# Nanobody variants against grapevine GEP4

The target is the mitochondrial phosphatidylglycerophosphatase GEP4 from Vitis: MWWADLKAALGQRFNFEGIICSAVVLAKDRHLALPHVAVPDIRYIDWAELHRRGFKGVVFDKDNTLTKPYSLTLWEPIGSSLQQCKSVFGHDIGVFSNSAGLYEYDPDGSKARVLEGAIGIEVIRHRVKKPAGTAEEIEKHFGCASSLLIMVGDRPFTDIVFGNRNGFLTILTEPLSLAEEPFLVKQVRKLEAFVVNRCYKRGLKPTNHSLLPDAQECVKNPPPL

The starting binder is a 123-residue nanobody: QVQLVETGGGLVQPGGSLRLSCTASGFTFSDYWMNWVRQAPGKGLEWLSRIFGAGMFMKYADSVKGRFTISRDNAKNTLYLQMNSLQPDDTAVYFCARLTFDKEIERPILDSWGQGTQVTVSS

Structure prediction before any mutation:
Amino acid sequence: MWWADLKAALGQRFNFEGIICSAVVLAKDRHLALPHVAVPDIRYIDWAELHRRGFKGVVFDKDNTLTKPYSLTLWEPIGSSLQQCKSVFGHDIGVFSNSAGLYEYDPDGSKARVLEGAIGIEVIRHRVKKPAGTAEEIEKHFGCASSLLIMVGDRPFTDIVFGNRNGFLTILTEPLSLAEEPFLVKQVRKLEAFVVNRCYKRGLKPTNHSLLPDAQECVKNPPPL
Amino acid sequence: QVQLVETGGGLVQPGGSLRLSCTASGFTFSDYWMNWVRQAPGKGLEWLSRIFGAGMFMKYADSVKGRFTISRDNAKNTLYLQMNSLQPDDTAVYFCARLTFDKEIERPILDSWGQGTQVTVSS
């Protein structure tokens, strides 16, 4: 019984192709799993500072970044931060998902349209399954190079690897909820943590981003002690 | 009611090691970033380290990088600090603290602190 349910969850929530691509890429360039900056959630990002530095747009993953898994509603506590993001970047904000808007799983765009209506953010239509591929379709959508764009997501092996490979500024968030994730997805999170921790222990660092050499400057911090 | 309780402090010789623990209650521990902060005698508070809710990423102050390791066990609601190569200037009260977002000032804050545990490095 449980592993039949696991198979169904794997087909929907678990990106085997992306994990294999991550493993191949990380065998050569492990530092690509390291974000430029990590925050608890998007409330901790200083959108005005990013715009001042020359960034032109923001690309979000959906699940566990803007919504809880399987939810079509924005996680309410981040609402004011998303409004600040909109006030700074205007319409140059999009969702880049391995589900909604991805032609393989959403060929008529109906998932993307439902999500757009529910969260008020445009869903990018594309053929790229993170972490593989290039940012060409994203660049076309925003009308600028991905080096002027920010990738925000909760998964090192997909969101962060894709963003770093394509020159984005990468911002890692915590997942909003682990309670609804399948067991195998939780095991992949443990592997991500292991790989990233090994990279830090070896002294590896993310690639510098030319627009923000000190990426911590885009993070809201507590007052000095 | 949020509570944080540090344990594991004590007297250790220079070059020695200690492992501090911080047991959390009254909140969903895994949802919050946790921090270690210390206060040496006659000095202000010094932030040392921060760890993600999932335990995947950590950040360290330059003063402890390479010597201290932060970790967490979300199943036990416990935060850890492994301190190696201790020197006399590591003598301090060590606190764990929870990071949260203050909606009114729209900034993060360390809103809950433990009572601290004393670490003394002396021959």

The binder's CDR1 rests on target Ala38, Val39 and Pro40, while CDR2 reaches the helical target residues Ala193 and Tyr200. CDR3 covers target Arg43, Tyr44 and the loop from Lys220 to Pro223, and the framework meets target Leu225.

All structures and binding effects here are computed, not measured. Numbering is sequential along each chain, without an antibody scheme, and residues are the binder's unless marked as the target's. Each design is compared with its parent, the best design so far.

## Methionine 56 to isoleucine

My read on this change is probably no real difference in predicted affinity. Met56 lies against target Ala193, whereas Ile56 meets target Asn197 and Tyr200. One patch of helix seems to be traded for another of similar value. The parent stays.

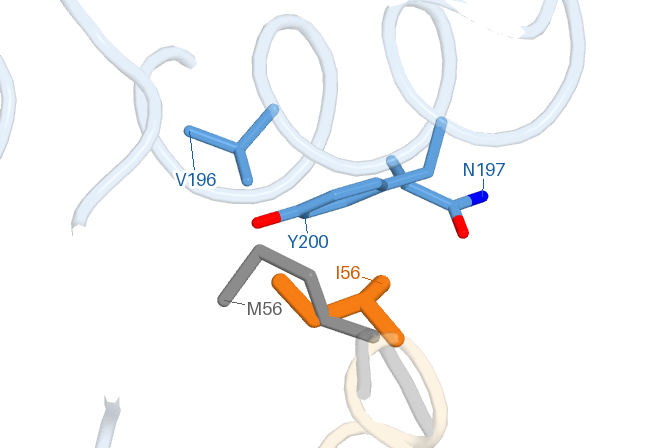
Methionine 56 to isoleucine near target Asn197 and Tyr200, with the old binder overlaid on the new pose (old side chain gray, new orange, target blue). Throughout, dashed lines are the polar contacts of just the one model drawn; some don't hold up in repeat predictions, and the text doesn't count them.

## Leucine 99 to valine, threonine 100 to isoleucine, proline 108 to tryptophan

Against the parent, this variant loses heavily on predicted affinity. In the parent, Leu99 touches target Pro222, Thr100 grazes target Tyr44, and Pro108 nestles among target Tyr44, Lys220, Asn221 and Pro222. The variant cannot be placed reliably. Tryptophan may be too large for that niche, but its effect is not isolated.

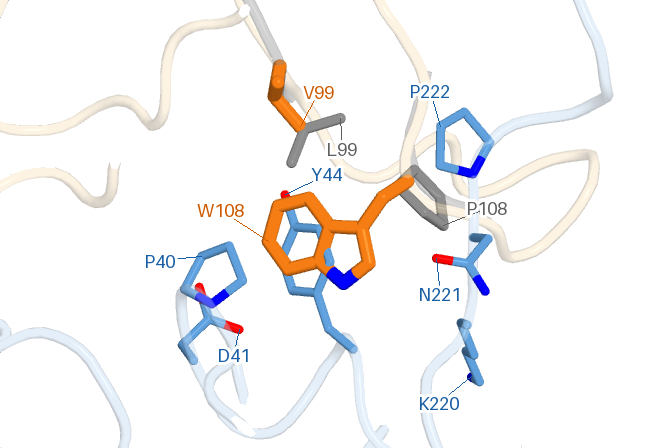
Proline 108 to tryptophan and leucine 99 to valine, overlaid on the earlier pose near target Tyr44 and Pro222.

## Glycine 53 to alanine, methionine 56 to isoleucine, proline 108 to isoleucine

Modelled binding deteriorates sharply, and no dependable pose emerges. Ile56 is neutral alone, so suspicion falls on replacing Gly53, which skims target Glu174, or the closely surrounded Pro108.

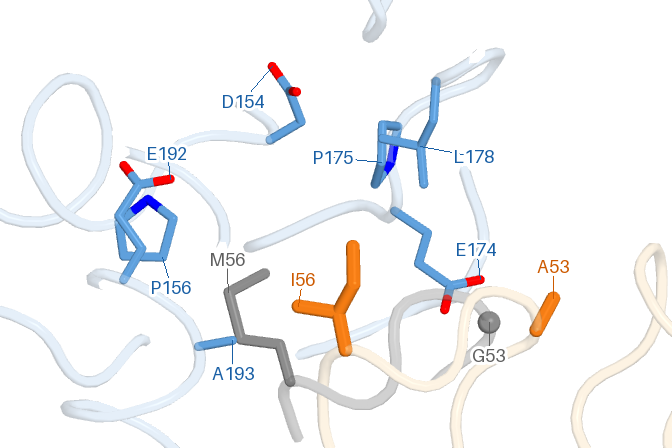
Methionine 56 to isoleucine and glycine 53 to alanine, with target Glu174 and Ala193.

## Methionine 56 to isoleucine, lysine 103 to glutamate, glutamate 106 to aspartate

I read this design as a probable gain in predicted affinity. Lys103 has no steady partner, but Glu103 forms a salt bridge with target Arg43. Asp106 keeps the hydrogen bond to target Gln84 and adds a salt bridge with target Lys220. Ile56 touches target Val196 as well as Ala193.

Since Ile56 alone ties, the pairing of CDR3 acids with basic target residues is the likelier explanation. This design becomes the parent.

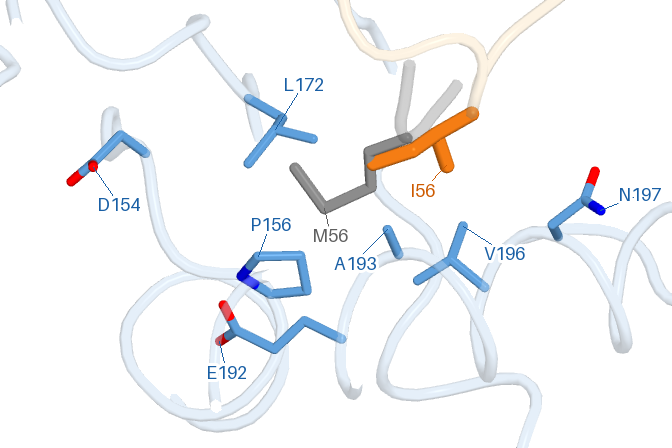
Methionine 56 to isoleucine, with target Ala193, Val196 and Asn197.

## Isoleucine 56 to valine, threonine 100 to tryptophan, isoleucine 105 to leucine

This variant ties with the parent on computed affinity and is not kept. Val56 still reaches target Ala193 and Val196, and Trp100 only brushes target Tyr44, as threonine does. Leu105 gives up a marginal contact with target Pro223. Extra bulk at position 100 apparently buys no extra packing.

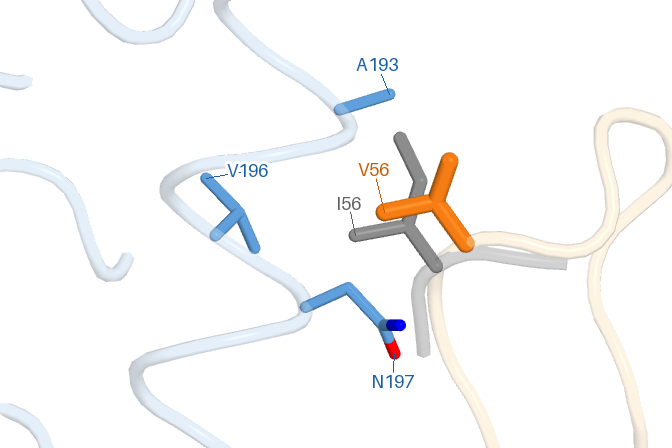
Isoleucine 56 to valine, with target Ala193 and Val196.

## Phenylalanine 52 to serine, glycine 53 to alanine, proline 108 to isoleucine

Predicted binding deteriorates. The pose shifts, and positions 52 and 53 both leave target Glu174, which also loses its hydrogen bonds from Trp33 and Ala54. Ile108 misses proline's contact with target Asn221. New contacts with target Gln216 and Val219 do not appear to compensate.

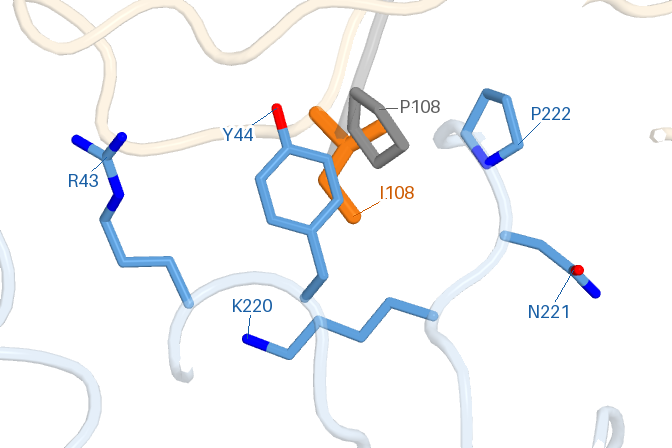
Proline 108 to isoleucine, with target Tyr44 and Lys220 through Pro222.

## Glycine 53 to arginine, alanine 54 to glutamine, proline 108 to valine

My read is probably a large loss in predicted affinity. In the parent, Gly53 and Ala54 both bond to target Glu174 through their backbones, and Pro108's rigid ring may hold CDR3 in shape. Either region could be disturbed, but without a trustworthy pose the cause stays open.

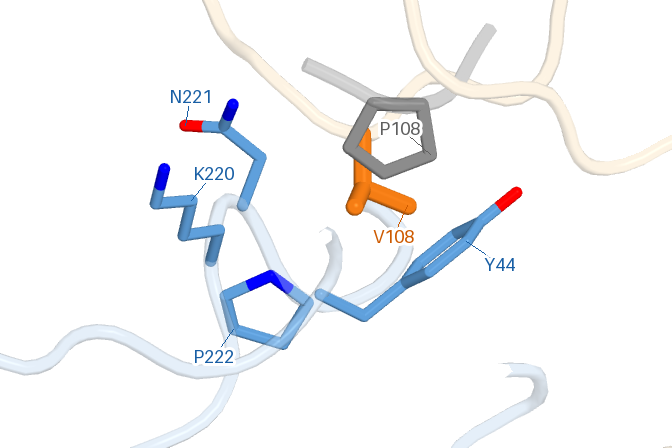
Proline 108 to valine, with target Tyr44, Asn221 and Pro222.

## Isoleucine 56 to leucine, isoleucine 105 to glutamate, aspartate 106 to isoleucine

Against the parent, this design loses on modelled affinity. Nonpolar Ile106 cannot reproduce aspartate's hydrogen bond to target Gln84 or salt bridge with target Lys220, plausibly the main cost. Glu105 finds no stable partner. Leu56 trades target Val196 for Arg189 and gains a backbone bond to target Asn197, while Phe57 leaves target Tyr200.

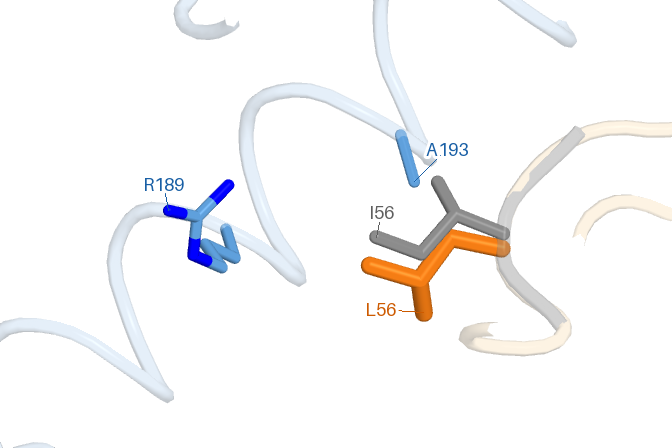
Isoleucine 56 to leucine near target Arg189 and Ala193, with the old binder overlaid on the new pose.

## Glycine 53 to glutamine, methionine 58 to tyrosine, isoleucine 109 to leucine

Binding is predicted to weaken. Gln53 rests against target Pro40 and Glu174 but lacks glycine's backbone bond to the latter. Tyr58 makes no lasting contact, and Leu109 settles on target Pro223. Hydrogen bonds also disappear from Trp33 and Ala54 to target Glu174 and from Lys59 to target Gln216. These polar losses may outweigh the added packing.

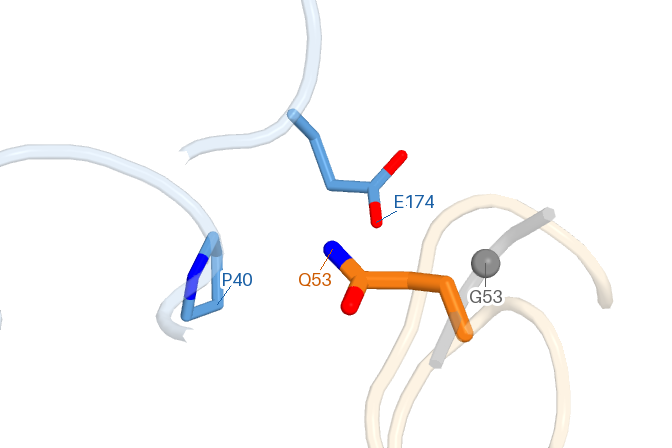
Glycine 53 to glutamine, with target Pro40 and Glu174.

## Tryptophan 33 to valine

This change reads as a probable gain in computed affinity. Trp33 covers target Val39 and Pro40 and hydrogen-bonds to target Glu174, whereas Val33 keeps only target Pro40. However, Phe52 now lies against target Val39 and Pro40, and Arg50 reaches target Pro222. The smaller side chain may give the phenyl ring room to take over this surface. Val33 is carried forward.

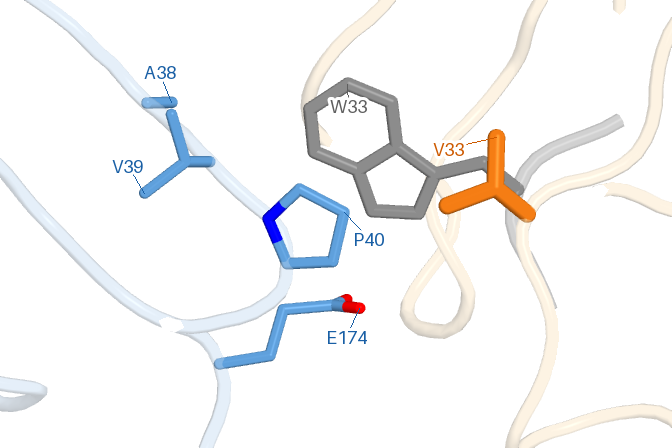
Tryptophan 33 to valine, with target Val39, Pro40 and Glu174.

## Lysine 59 to tyrosine, phenylalanine 101 to leucine, aspartate 106 to tyrosine

This variant loses to the parent by a wide margin on predicted affinity. Leu101 keeps target Arg43 but drops target Tyr44 and Lys220. Tyr106 touches target Ser80 and bonds through its backbone to target Lys220, forfeiting the salt bridge and the bond to target Gln84. Position 59 switches its hydrogen bond from target Gln216 to the backbone of target Ala38. Lost aromatic packing and charge pairing could both contribute.

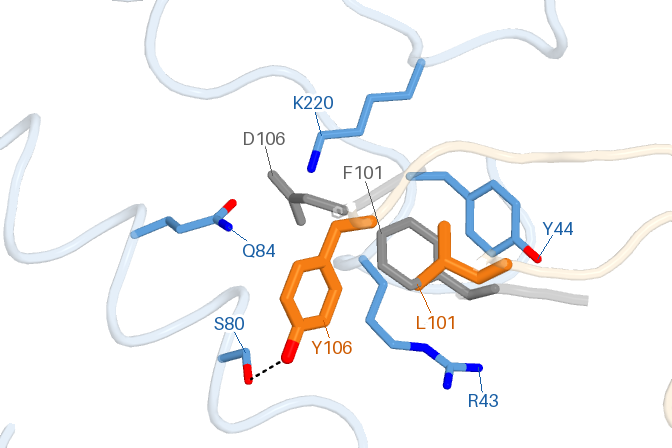
Phenylalanine 101 to leucine and aspartate 106 to tyrosine, with target Tyr44, Gln84 and Lys220.

## Phenylalanine 52 to tryptophan, aspartate 106 to alanine, proline 108 to aspartate

Computed binding deteriorates greatly. With no credible pose, only the parent offers clues. Trp52 might crowd target Ala38 through Pro40, Ala106 cannot pair with target Lys220, and Asp108 puts a charge where proline meets the rings of target Tyr44 and Pro222.

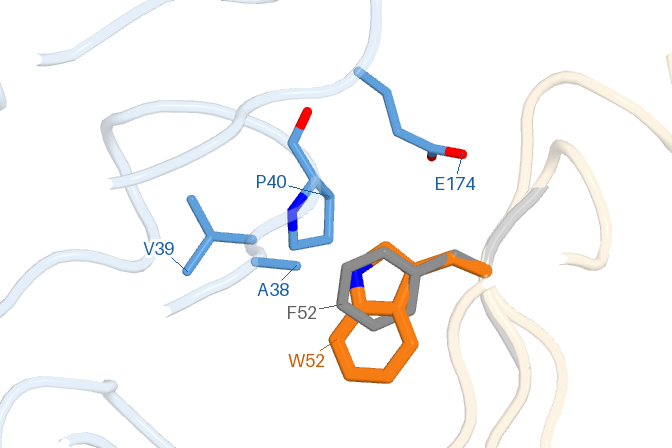
Phenylalanine 52 to tryptophan, overlaid on the earlier pose near target Ala38 through Pro40.

## Glycine 53 to tyrosine, phenylalanine 101 to tyrosine, arginine 107 to lysine

I read these changes as probably a large loss in modelled affinity. In the parent, Gly53 bonds to target Glu174, Arg107 bonds to the backbone of target Asn221, and Phe101 sits against target Arg43, Tyr44 and Lys220. The variant's placement is too uncertain to show which of these fails.

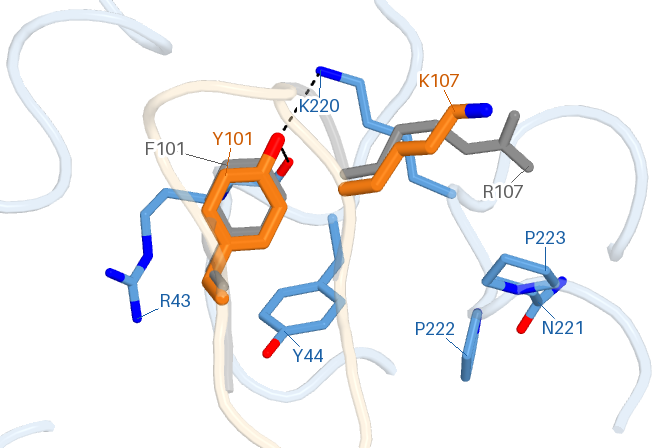
Phenylalanine 101 to tyrosine and arginine 107 to lysine, with target Arg43, Tyr44 and Asn221.

## Glycine 53 to leucine, phenylalanine 57 to tyrosine, arginine 107 to lysine

Against the parent, this variant loses on expected affinity. Leu53 preserves the backbone bond to target Glu174, so that bond does not require glycine. Tyr57 gains target Glu174 but leaves target Pro35, Ala38 and Tyr200, suggesting that a hydroxyl suits this largely nonpolar patch poorly. Lys107 also drops arginine's bond to target Asn221.

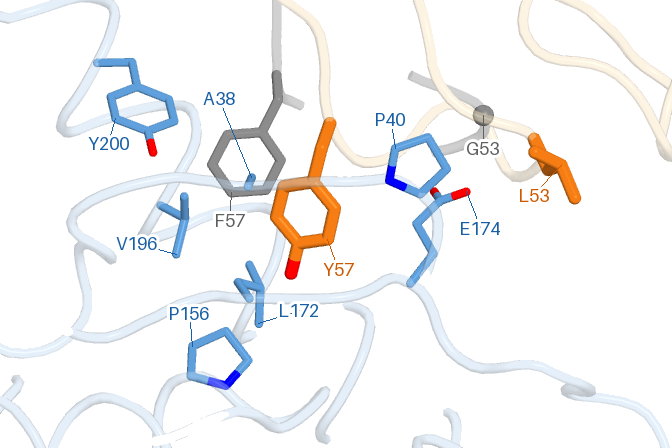
Phenylalanine 57 to tyrosine and glycine 53 to leucine, with target Leu172, Glu174 and Tyr200.

## Valine 33 to tryptophan, phenylalanine 52 to serine, glycine 53 to arginine

Predicted binding improves. Ser52 vacates target Ala38, Val39 and Pro40, and the restored Trp33 covers them while hydrogen-bonding to target Glu174. Arg53 retains the backbone bond to that glutamate, lies along it and bonds to the backbone of target Pro175. Elsewhere, Arg50 and Thr100 gain hydrogen bonds while Ala54 and Lys59 lose theirs.

Positions 33 and 52 may work best with one large and one small side chain, though Arg53's share cannot be separated. All three changes are kept.

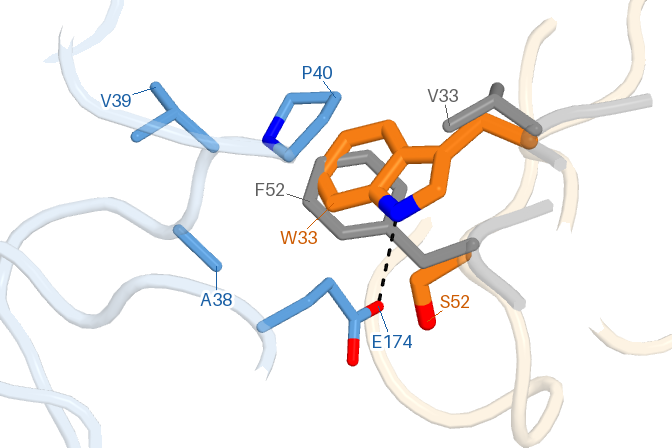
Valine 33 to tryptophan and phenylalanine 52 to serine, with target Ala38 through Pro40 and Glu174.

## The resulting sequence

The last design is the best overall: QVQLVETGGGLVQPGGSLRLSCTASGFTFSDYWMNWVRQAPGKGLEWLSRISRAGIFMKYADSVKGRFTISRDNAKNTLYLQMNSLQPDDTAVYFCARLTFDEEIDRPILDSWGQGTQVTVSS

It differs from the start by Ser52, Arg53, Ile56, Glu103 and Asp106. Its predicted binding is far better, and its interface is modelled with confidence.

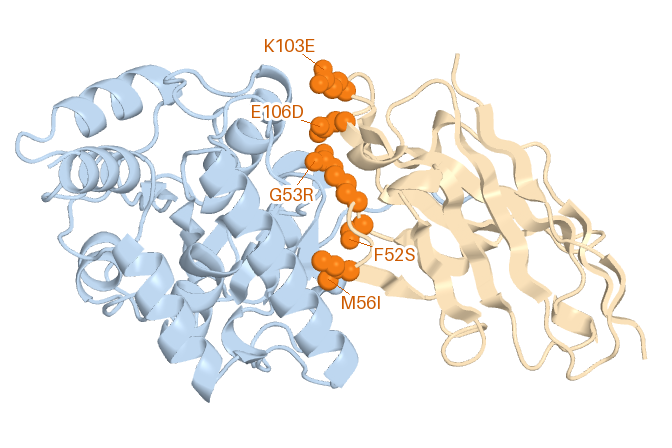
The final complex, with the target pale blue, the binder pale orange and side chains that differ from the start as orange spheres.

## What this target wants from a binder

In CDR3, the predictions favor acids at positions 103 and 106, facing target Arg43 and Lys220. They also favor Phe101 against target Tyr44, Arg107 bonded to target Asn221, and Pro108 between target Tyr44 and Pro222.

Target Ala38 through Pro40 appears to prefer a single aromatic, from position 33 or 52, with a small residue at the other. Target Glu174 favors a backbone hydrogen bond from position 53, which glycine or arginine can supply. Position 56 accepts methionine, isoleucine or valine, and Phe57 suits the adjacent nonpolar surface. Framework Val37, Leu45 and Trp113 surround target Leu225 but are untested.

The predictions argue against replacing Pro108, removing the acid at 106, swapping Phe57 or Phe101, or shortening Arg107 to lysine. Every design that does so is predicted to lose, although always alongside other changes, so each warning is an inference.